Scientist: What surface does this nanobody cover? Here are the sequences, each numbered sequentially along its chain.

The target, a putative BRCT domain protein from Botryosphaeriaceae: MPDQADQARAQSPLAGVILCCTSINAEQRNELAKWATEMGAAHKYDLTSDVTHLVVGHIDTHKYKYVAKERPDVKVVTPKWVAAVRESWLQGGETDVEKLEEEHRVPTFFDLRICITGFEELSQRKYLEDTVIAHGAFYQGDLTKAVTHLIVAVPTGKKYDFARQHKIKTVSLEWITDSIERRMTLDETLYDPILPREEPTK

The starting nanobody: EVQLVESGGGLVQAGESLRLSCAASGSVGKIILMGWYRQPPGKQREGVAAIGMLGKTDYAESVKGRFAISKANAKNTVYLQMNSLRPEDTAVYYCKVFDVRGNYWGQGTQVTVSS

The two are predicted to dock like this:
């Protein structure tokens, strides 16, 4: 006989999960909440301290930014995670919830459209392009108003000026490396390419 | 200020192996890409191998299967294992580091492969 913890997990694969949604419309959120509750989770409308998972529609939200800064313990997933766990559970197969959680993690640069400027070497430009694409961004060689982020080597030039005029976020290269390390898009205001670095004399 | 020091070059016979290393010192930026370039006698400098901060490797076609790039447990150090060396691998080998602040080159180390 499997023990009671194993049987409870088989009947309630999301036991212990507390979900909160951001940028999910009400109809979809209600469906996700219903499915999650059937699988043993709780659903919260607010991002309370006991939330374990944030289900994300798009990343430009207060909840997402708060988790990125303050809650590294909270897992960020797409709605497809809940659906995938449910599909596996209903088919009676072994459900590896943590594996599905990783497979459906929100990519670091989810839905961002990234352009770069000031990187002269083709190999560097190719590496940066491949890197942001691998982490969920769209890459664009030409700067248009559709671009969300411009990565700036030197804060000068036509692309840089255009981005500033059109409220496209301009960030230093550290934004890419730090966001990848965090596995979430970090606050762009901390990575302004003209922000002076203080010398470590104070 | 970043300084790169290559080591491990020398004279070897065709078919033998060498291991190059490159240590970055004084670096304060996060390294994005490390790599090896070479300049054969009388030719332009060419890329050999690169390794990204996430471990993705890339190789020139002429060295695939013979050369392996890696990063050591020690931070800011890259290695190039060169197996089955050929006379056409003779060149000055340069380490290059691309970090968040810029590009840095080593002084180069000579590799000579005699037939």
């Amino acid at each position: 006989m499997p023990d009671q913890a194993d049987q409870a997990r088989a009947q309630s694969p999301l036991a212990g999960v507390i979900l909160c949604c951001t940028s999910i419309n009400a109809e979809q959120r209600n469906e996700l909440a219903k499915w999650a509750t059937e699988m043993g989770a709780a659903h919260k409308y607010d991002l309370t301290s006991d939330v374990t998972h944030l289900v994300v529609g798009h990343i430009d939200t207060h909840k997402y930014k708060y988790v990125a800064k303050e809650r590294p313990d909270v897992k960020v997933v797409t709605p497809k995670w809940v659906a995938a766990v449910r599909e596996s559970w209903l088919q009676g197969g072994e459900t590896d919830v943590e594996k599905l959680e990783e497979e459906h993690r929100v990519p670091t640069f989810f839905d961002l459209r990234i352009c770069i400027t000031g990187f002269e070497e083709l190999s560097q430009r190719k590496y940066l392009e491949d890197t942001v694409i691998a982490h969920g961004a769209f890459y664009q060689g030409d700067l248009t108003k559709a671009v969300t982020h411009l990565i700036v080597a030197v804060p000068t030039g036509k692309k840089y000026d255009f981005a500033r005029q059109h409220k496209i976020k301009t960030v230093s290269l550290e934004w890419i490396t730090d966001s990848i390390e965090r596995r979430m898009t970090l606050d762009e205001t901390l990575y302004d390419p003209i922000l002076p670095r203080e010398e470590p004399t104070k | 200020e970043v300084q790169l020091v290559e080591s491990g070059g020398g004279l070897v016979q065709a078919g033998e192996s060498l291991r190059l290393s490159c240590a970055a010192s004084g670096s304060v930026g996060k390294i994005i890409l490390m790599g090896w370039y070479r300049q054969p006698p009388g030719k332009q400098r060419e890329g050999v191998a690169a390794i990204g901060m996430l471990g993705k490797t890339d190789y020139a076609e002429s060295v695939k299967g013979r050369f392996a790039i890696s990063k050591a447990n020690a931070k800011n150090t890259v290695y190039l294992q060169m197996n089955s060396l050929r006379p056409e691998d003779t060149a000055v080998y340069y380490c290059k580091v691309f970090d968040v602040r810029g590009n840095y080159w080593g002084q180069g180390t000579q590799v000579t492969v005699s037939s």

Colleague: It covers a mostly helical patch, where the target's Tyr127, Leu173 and Thr177 lie among acidic side chains. Nothing here is measured: both the structures and the effects on binding are computed.

Scientist: How does binding shift, if at all, with the binder mutations methionine 53 to phenylalanine and phenylalanine 98 to tryptophan?

Colleague: Predicted binding shifts sharply upward, making this the current lead. In CDR3, Trp98 keeps the target's Phe119, Gln124 and Leu173 and adds Leu128. In CDR2, Phe53 stays against the target's Tyr127 and Thr177 and reaches Ile180, though binder Leu54 leaves target His135. The larger rings probably bury more hydrophobic surface, but neither can be credited alone.

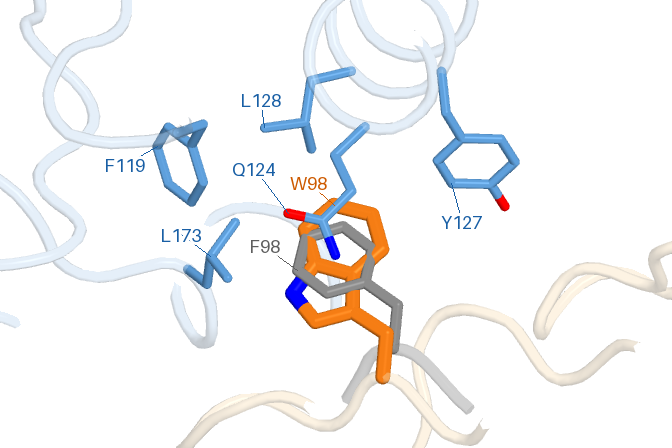
Phenylalanine 98 to tryptophan, old side chain gray and new orange, with target Phe119, Gln124, Tyr127, Leu128 and Leu173 in blue. In every panel, a dashed line is a polar contact in that particular model; the description keeps to bonds found in a majority of the models.

Scientist: Judge isoleucine 32 to leucine, glycine 52 to aspartate and phenylalanine 53 to leucine: does binding drop?

Colleague: Yes, it is predicted to drop steeply. Leu32 in CDR1 adds target Thr177, but Leu53 loses the ring's contacts with target Tyr127 and Ile180. Asp52 presses on Tyr127, which glycine only grazes. Lost packing or a partly buried charge could be responsible.

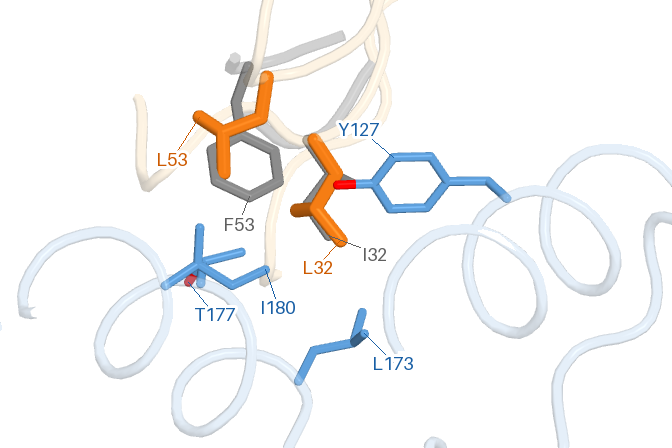
Isoleucine 32 to leucine and phenylalanine 53 to leucine, with target Tyr127, Leu173, Thr177 and Ile180.

Scientist: Would leucine 54 to glutamate make a stronger or weaker candidate?

Colleague: Stronger, the predictions say, and it becomes the current lead. This CDR2 residue trades packing against target Ile180 for a hydrogen bond to His135, suggesting that a carboxylate suits this polar neighbor.

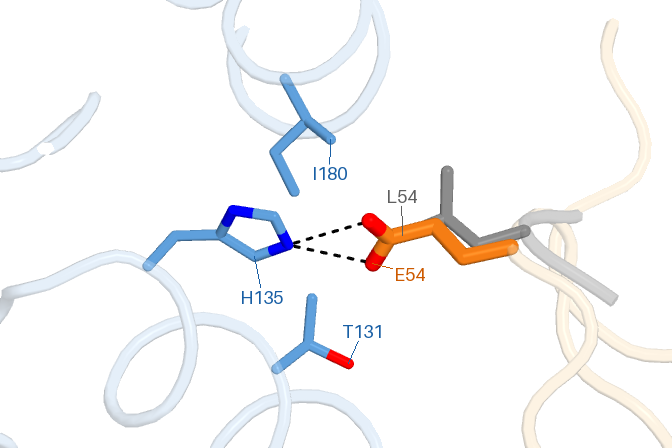
Leucine 54 to glutamate, with target Thr131, His135 and Ile180.

Scientist: Does binding shift with leucine 33 to isoleucine and glycine 52 to threonine?

Colleague: No real shift is predicted, so neither is kept. Position 33 in CDR1 still rests on target Tyr127. The binder's Thr52 and Trp98 now pack there too, while Phe53 loses its packing and backbone hydrogen bond to that tyrosine. The changes may cancel.

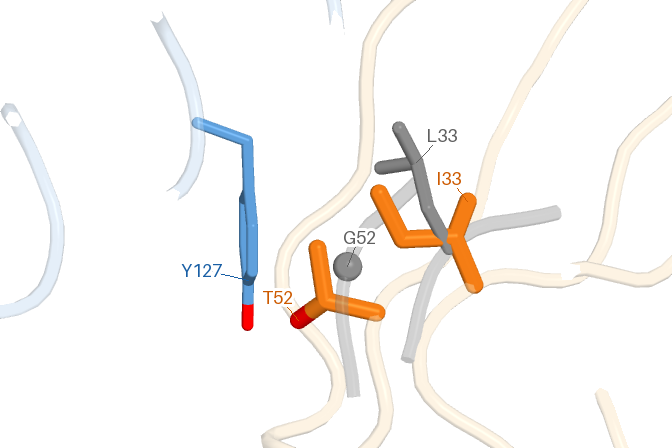
Leucine 33 to isoleucine and glycine 52 to threonine, with target Tyr127.

Scientist: Take valine 100 to threonine: does binding drop?

Colleague: No, modelled binding holds steady, and the current lead stays. Threonine keeps this CDR3 position against target Glu174 and adds a hydrogen bond to it, which may only repay the cost of displacing water.

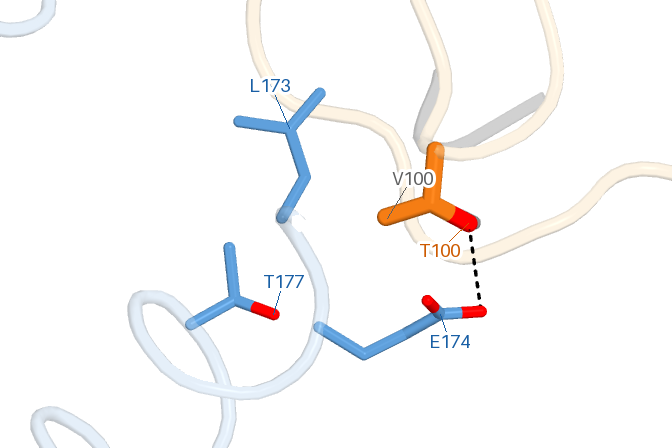
Valine 100 to threonine, with target Leu173, Glu174 and Thr177.

Scientist: Is the variant with leucine 33 to arginine and glycine 52 to asparagine stronger or weaker?

Colleague: Much weaker, by prediction. Both positions border target Tyr127 in the current lead, but this variant cannot be placed reliably on the target, so its contacts offer no explanation.

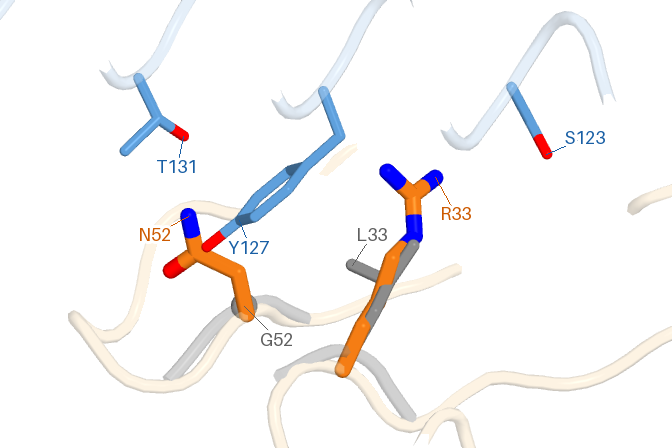
Leucine 33 to arginine and glycine 52 to asparagine, laid onto the earlier design's pose, with target Ser123, Tyr127 and Thr131.

Scientist: How does binding move with isoleucine 32 to leucine, lysine 96 to aspartate and valine 100 to threonine?

Colleague: Upward in the predictions, and all three enter the current lead. Leu32 keeps isoleucine's partners. Asp96 in CDR3 gives up lysine's salt bridge to target Glu121, while Thr100 adds packing on target Leu173 and a backbone hydrogen bond to Arg197. Elsewhere, binder Lys30 gains a salt bridge to target Asp178, Leu33 reaches target Ser123, and Phe53 exchanges target Tyr127 for Glu181. Since Thr100 alone changes little, the gain probably involves the other mutations or the combination.

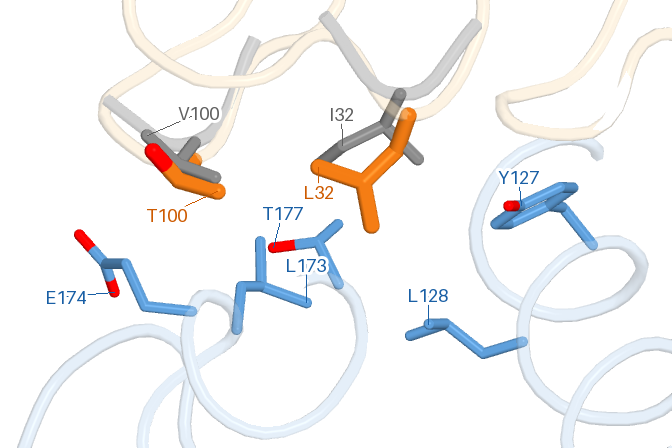
Isoleucine 32 to leucine and valine 100 to threonine, with target Tyr127, Leu128, Leu173, Glu174 and Thr177.

Scientist: Judge glutamate 54 to leucine, tryptophan 98 to phenylalanine and asparagine 103 to aspartate: does binding fall?

Colleague: Yes, computed binding falls a long way. Leu54 loses the hydrogen bond to target His135, and Phe98 no longer reaches target Tyr127. Asp103 in CDR3 hydrogen-bonds to target Gln124 but brings its negative charge near Glu121. Any of the three could contribute.

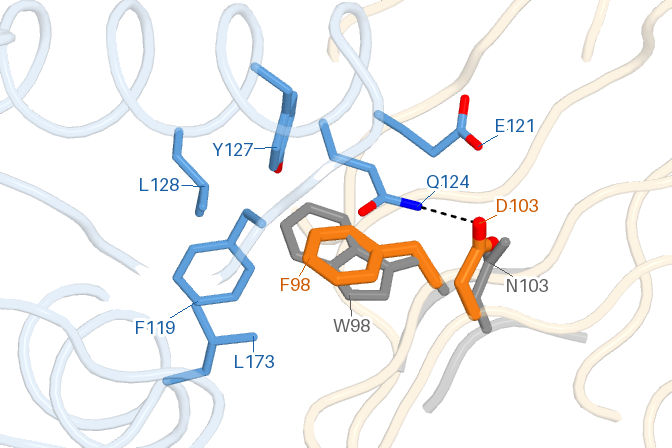
Tryptophan 98 to phenylalanine and asparagine 103 to aspartate, with target residues including Glu121, Gln124 and Tyr127.

Scientist: Would valine 28 to isoleucine be stronger or weaker?

Colleague: Neither; it is predicted to be equivalent and is not kept. This CDR1 valine only brushes target Pro200, and isoleucine finds no lasting partner for its extra carbon.

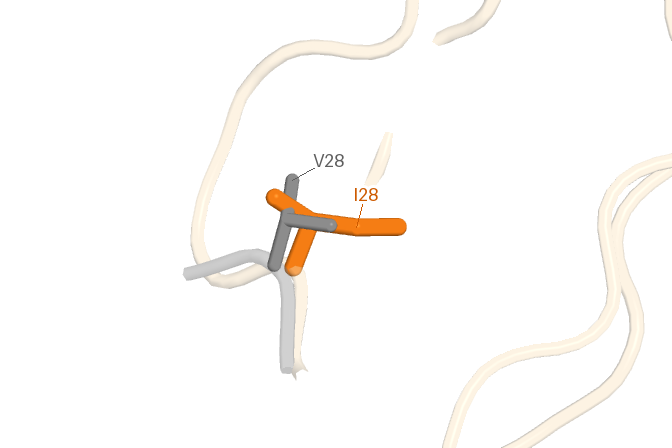
Valine 28 to isoleucine, with no target residue close enough to draw.

Scientist: Can you tell me how binding shifts with leucine 32 to methionine?

Colleague: Far downward, in the model. Leucine packs against the target's Tyr127, Leu173 and Thr177; methionine keeps only the Thr177 packing. Binder Trp98 also loses target Tyr127, and Leu33 loses target Ser123. New backbone hydrogen bonds from positions 32 and 53 to Tyr127 apparently cannot compensate. A branched side chain seems to fit here better than a long, flexible one.

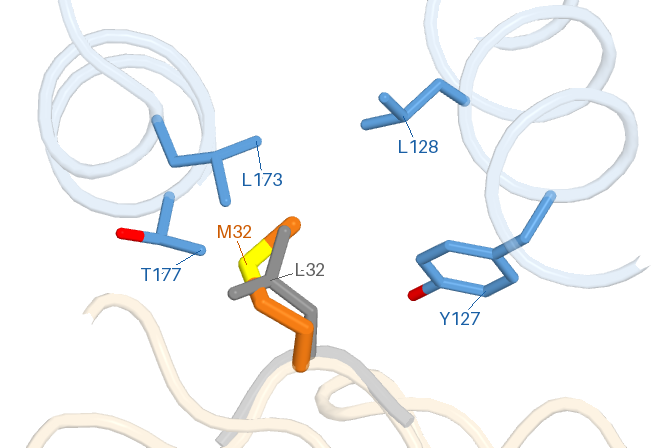
Leucine 32 to methionine, with target Tyr127, Leu128, Leu173 and Thr177.

Scientist: With serine 27 to aspartate and leucine 33 to tyrosine, does binding drop?

Colleague: Yes, a large drop is predicted. Asp27 in CDR1 loses serine's hydrogen bond to target Glu199 and rests on Pro200. Tyr33 keeps target Tyr127 and hydrogen-bonds to Ser123, but binder Phe53 loses target Glu181. An acid beside an acidic loop, or the bulkier ring, may be the cost.

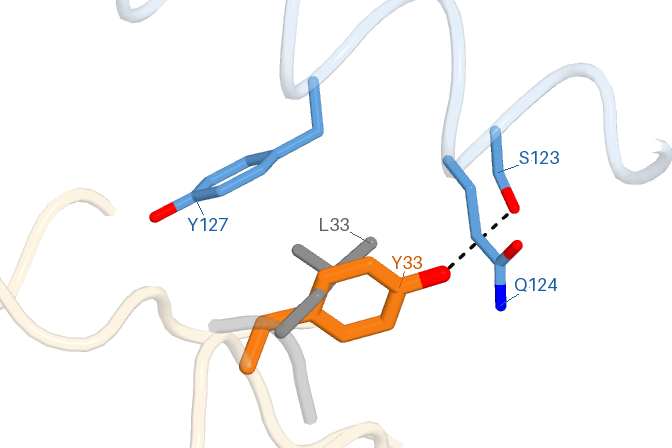
Leucine 33 to tyrosine, with target Ser123, Gln124 and Tyr127.

Scientist: Would valine 28 to methionine with phenylalanine 53 to isoleucine be stronger or weaker?

Colleague: Weaker, it seems from the prediction. Met28 has no stable contact. Phe53 lies against the target's Thr177, Ile180 and Glu181, whereas isoleucine merely skims Tyr127 and Thr177, so losing the ring is the likelier cause.

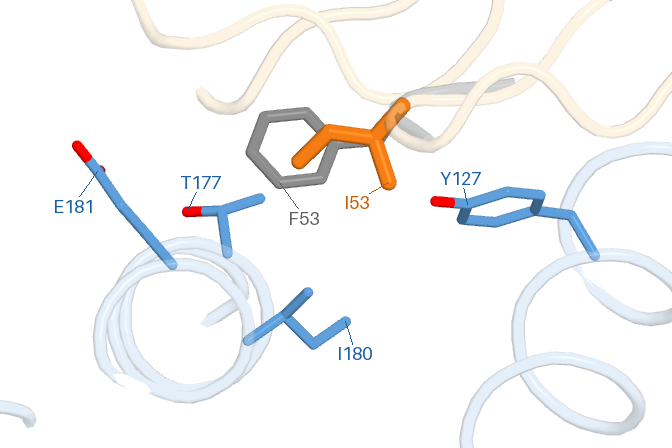
Phenylalanine 53 to isoleucine, with target Tyr127, Thr177, Ile180 and Glu181.

Scientist: What shift, if any, comes with serine 27 to arginine, valine 28 to leucine and glycine 52 to serine?

Colleague: Expected binding shifts steeply downward. Neither Arg27 nor Leu28 holds a contact, and the hydrogen bond to target Glu199 disappears. Ser52 meets target Tyr127, while Phe53 loses target Glu181. The causes cannot be separated, but a positive charge near an acidic loop evidently guarantees no salt bridge.

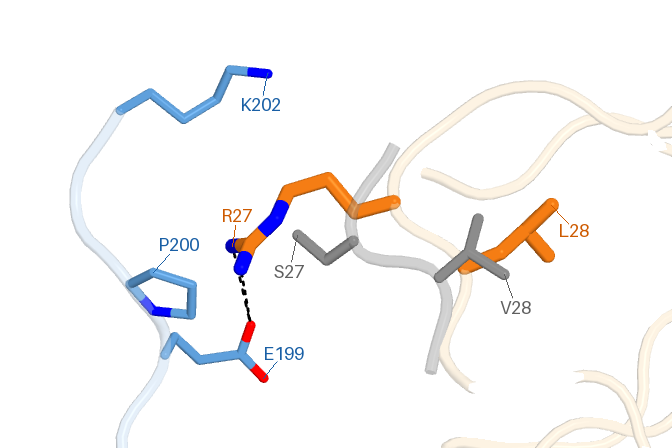
Serine 27 to arginine and valine 28 to leucine, with target Glu199, Pro200 and Lys202.

Scientist: Judge serine 27 to threonine and arginine 101 to lysine: does binding drop?

Colleague: No, predicted binding holds about level, and the current lead stays. Thr27 loses the bond to target Glu199, and Lys101 in CDR3 loses arginine's packing on target Arg197 and Pro200. These loop contacts seem dispensable, so losing Glu199 probably does not explain the earlier drops alone.

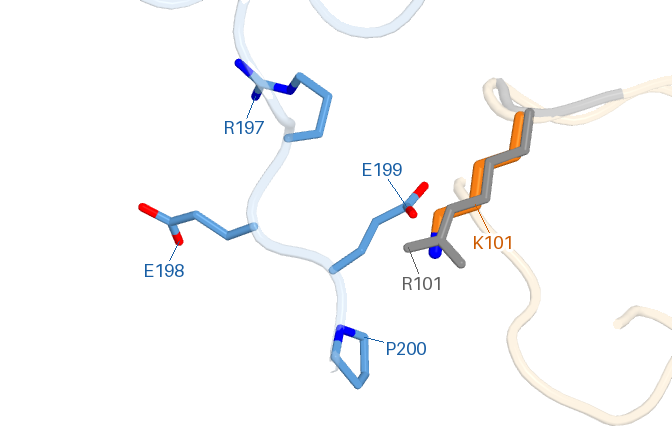
Arginine 101 to lysine, with target Arg197, Glu198, Glu199 and Pro200.

Scientist: Is glycine 29 to serine with glutamate 54 to aspartate a stronger or weaker candidate?

Colleague: Far weaker, as modelled. Position 29 in CDR1 just grazes target Pro200 either way. The shorter Asp54 leaves the target's His135 and Ile180 and hydrogen-bonds to Tyr127. Binder Leu32 and Trp98 both lose that tyrosine and Phe53 loses target Glu181, although Thr100 gains a hydrogen bond to target Glu174. Glutamate's reach probably matters, though replacing glycine could also alter the loop.

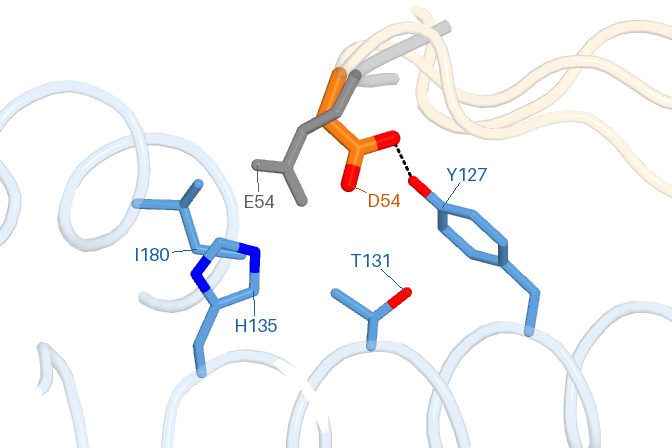
Glutamate 54 to aspartate, with target Tyr127, Thr131, His135 and Ile180.

Scientist: Which design comes out best overall?

Colleague: The one carrying Leu32, Phe53, Glu54, Asp96, Trp98 and Thr100. It is predicted to bind far better than the start, with a confidently modelled interface.

Its sequence is: EVQLVESGGGLVQAGESLRLSCAASGSVGKILLMGWYRQPPGKQREGVAAIGFEGKTDYAESVKGRFAISKANAKNTVYLQMNSLRPEDTAVYYCDVWDTRGNYWGQGTQVTVSS

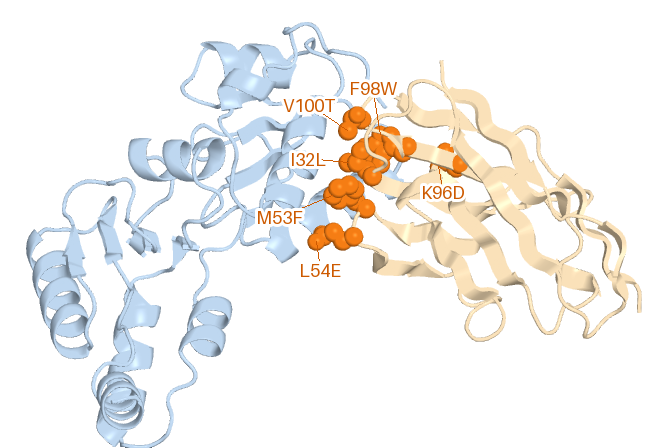
The final complex, target pale blue and binder pale orange, with side chains that differ from the start as orange spheres.

Scientist: So what does this target want from a binder?

Colleague: The predictions favor a hydrophobic center: a branched residue at binder position 32 against the target's Tyr127, Leu173 and Thr177, phenylalanine at 53 reaching target Ile180, and tryptophan at 98 spanning target Phe119, Tyr127 and Leu128. Around it, they favor glutamate at 54, long enough to reach target His135, while Lys30 pairs with target Asp178 and Glu181. Asp96 and Thr100 are supported only together with Leu32.

They disfavor methionine at 32. With less certainty, because the mutations come in groups, they also disfavor aliphatic residues at 53, aspartate at 54, arginine or tyrosine at 33, and acids at 27 or 103 near the target's glutamates. Glycine remains the safest choice at 52, although threonine is tolerated alongside Ile33.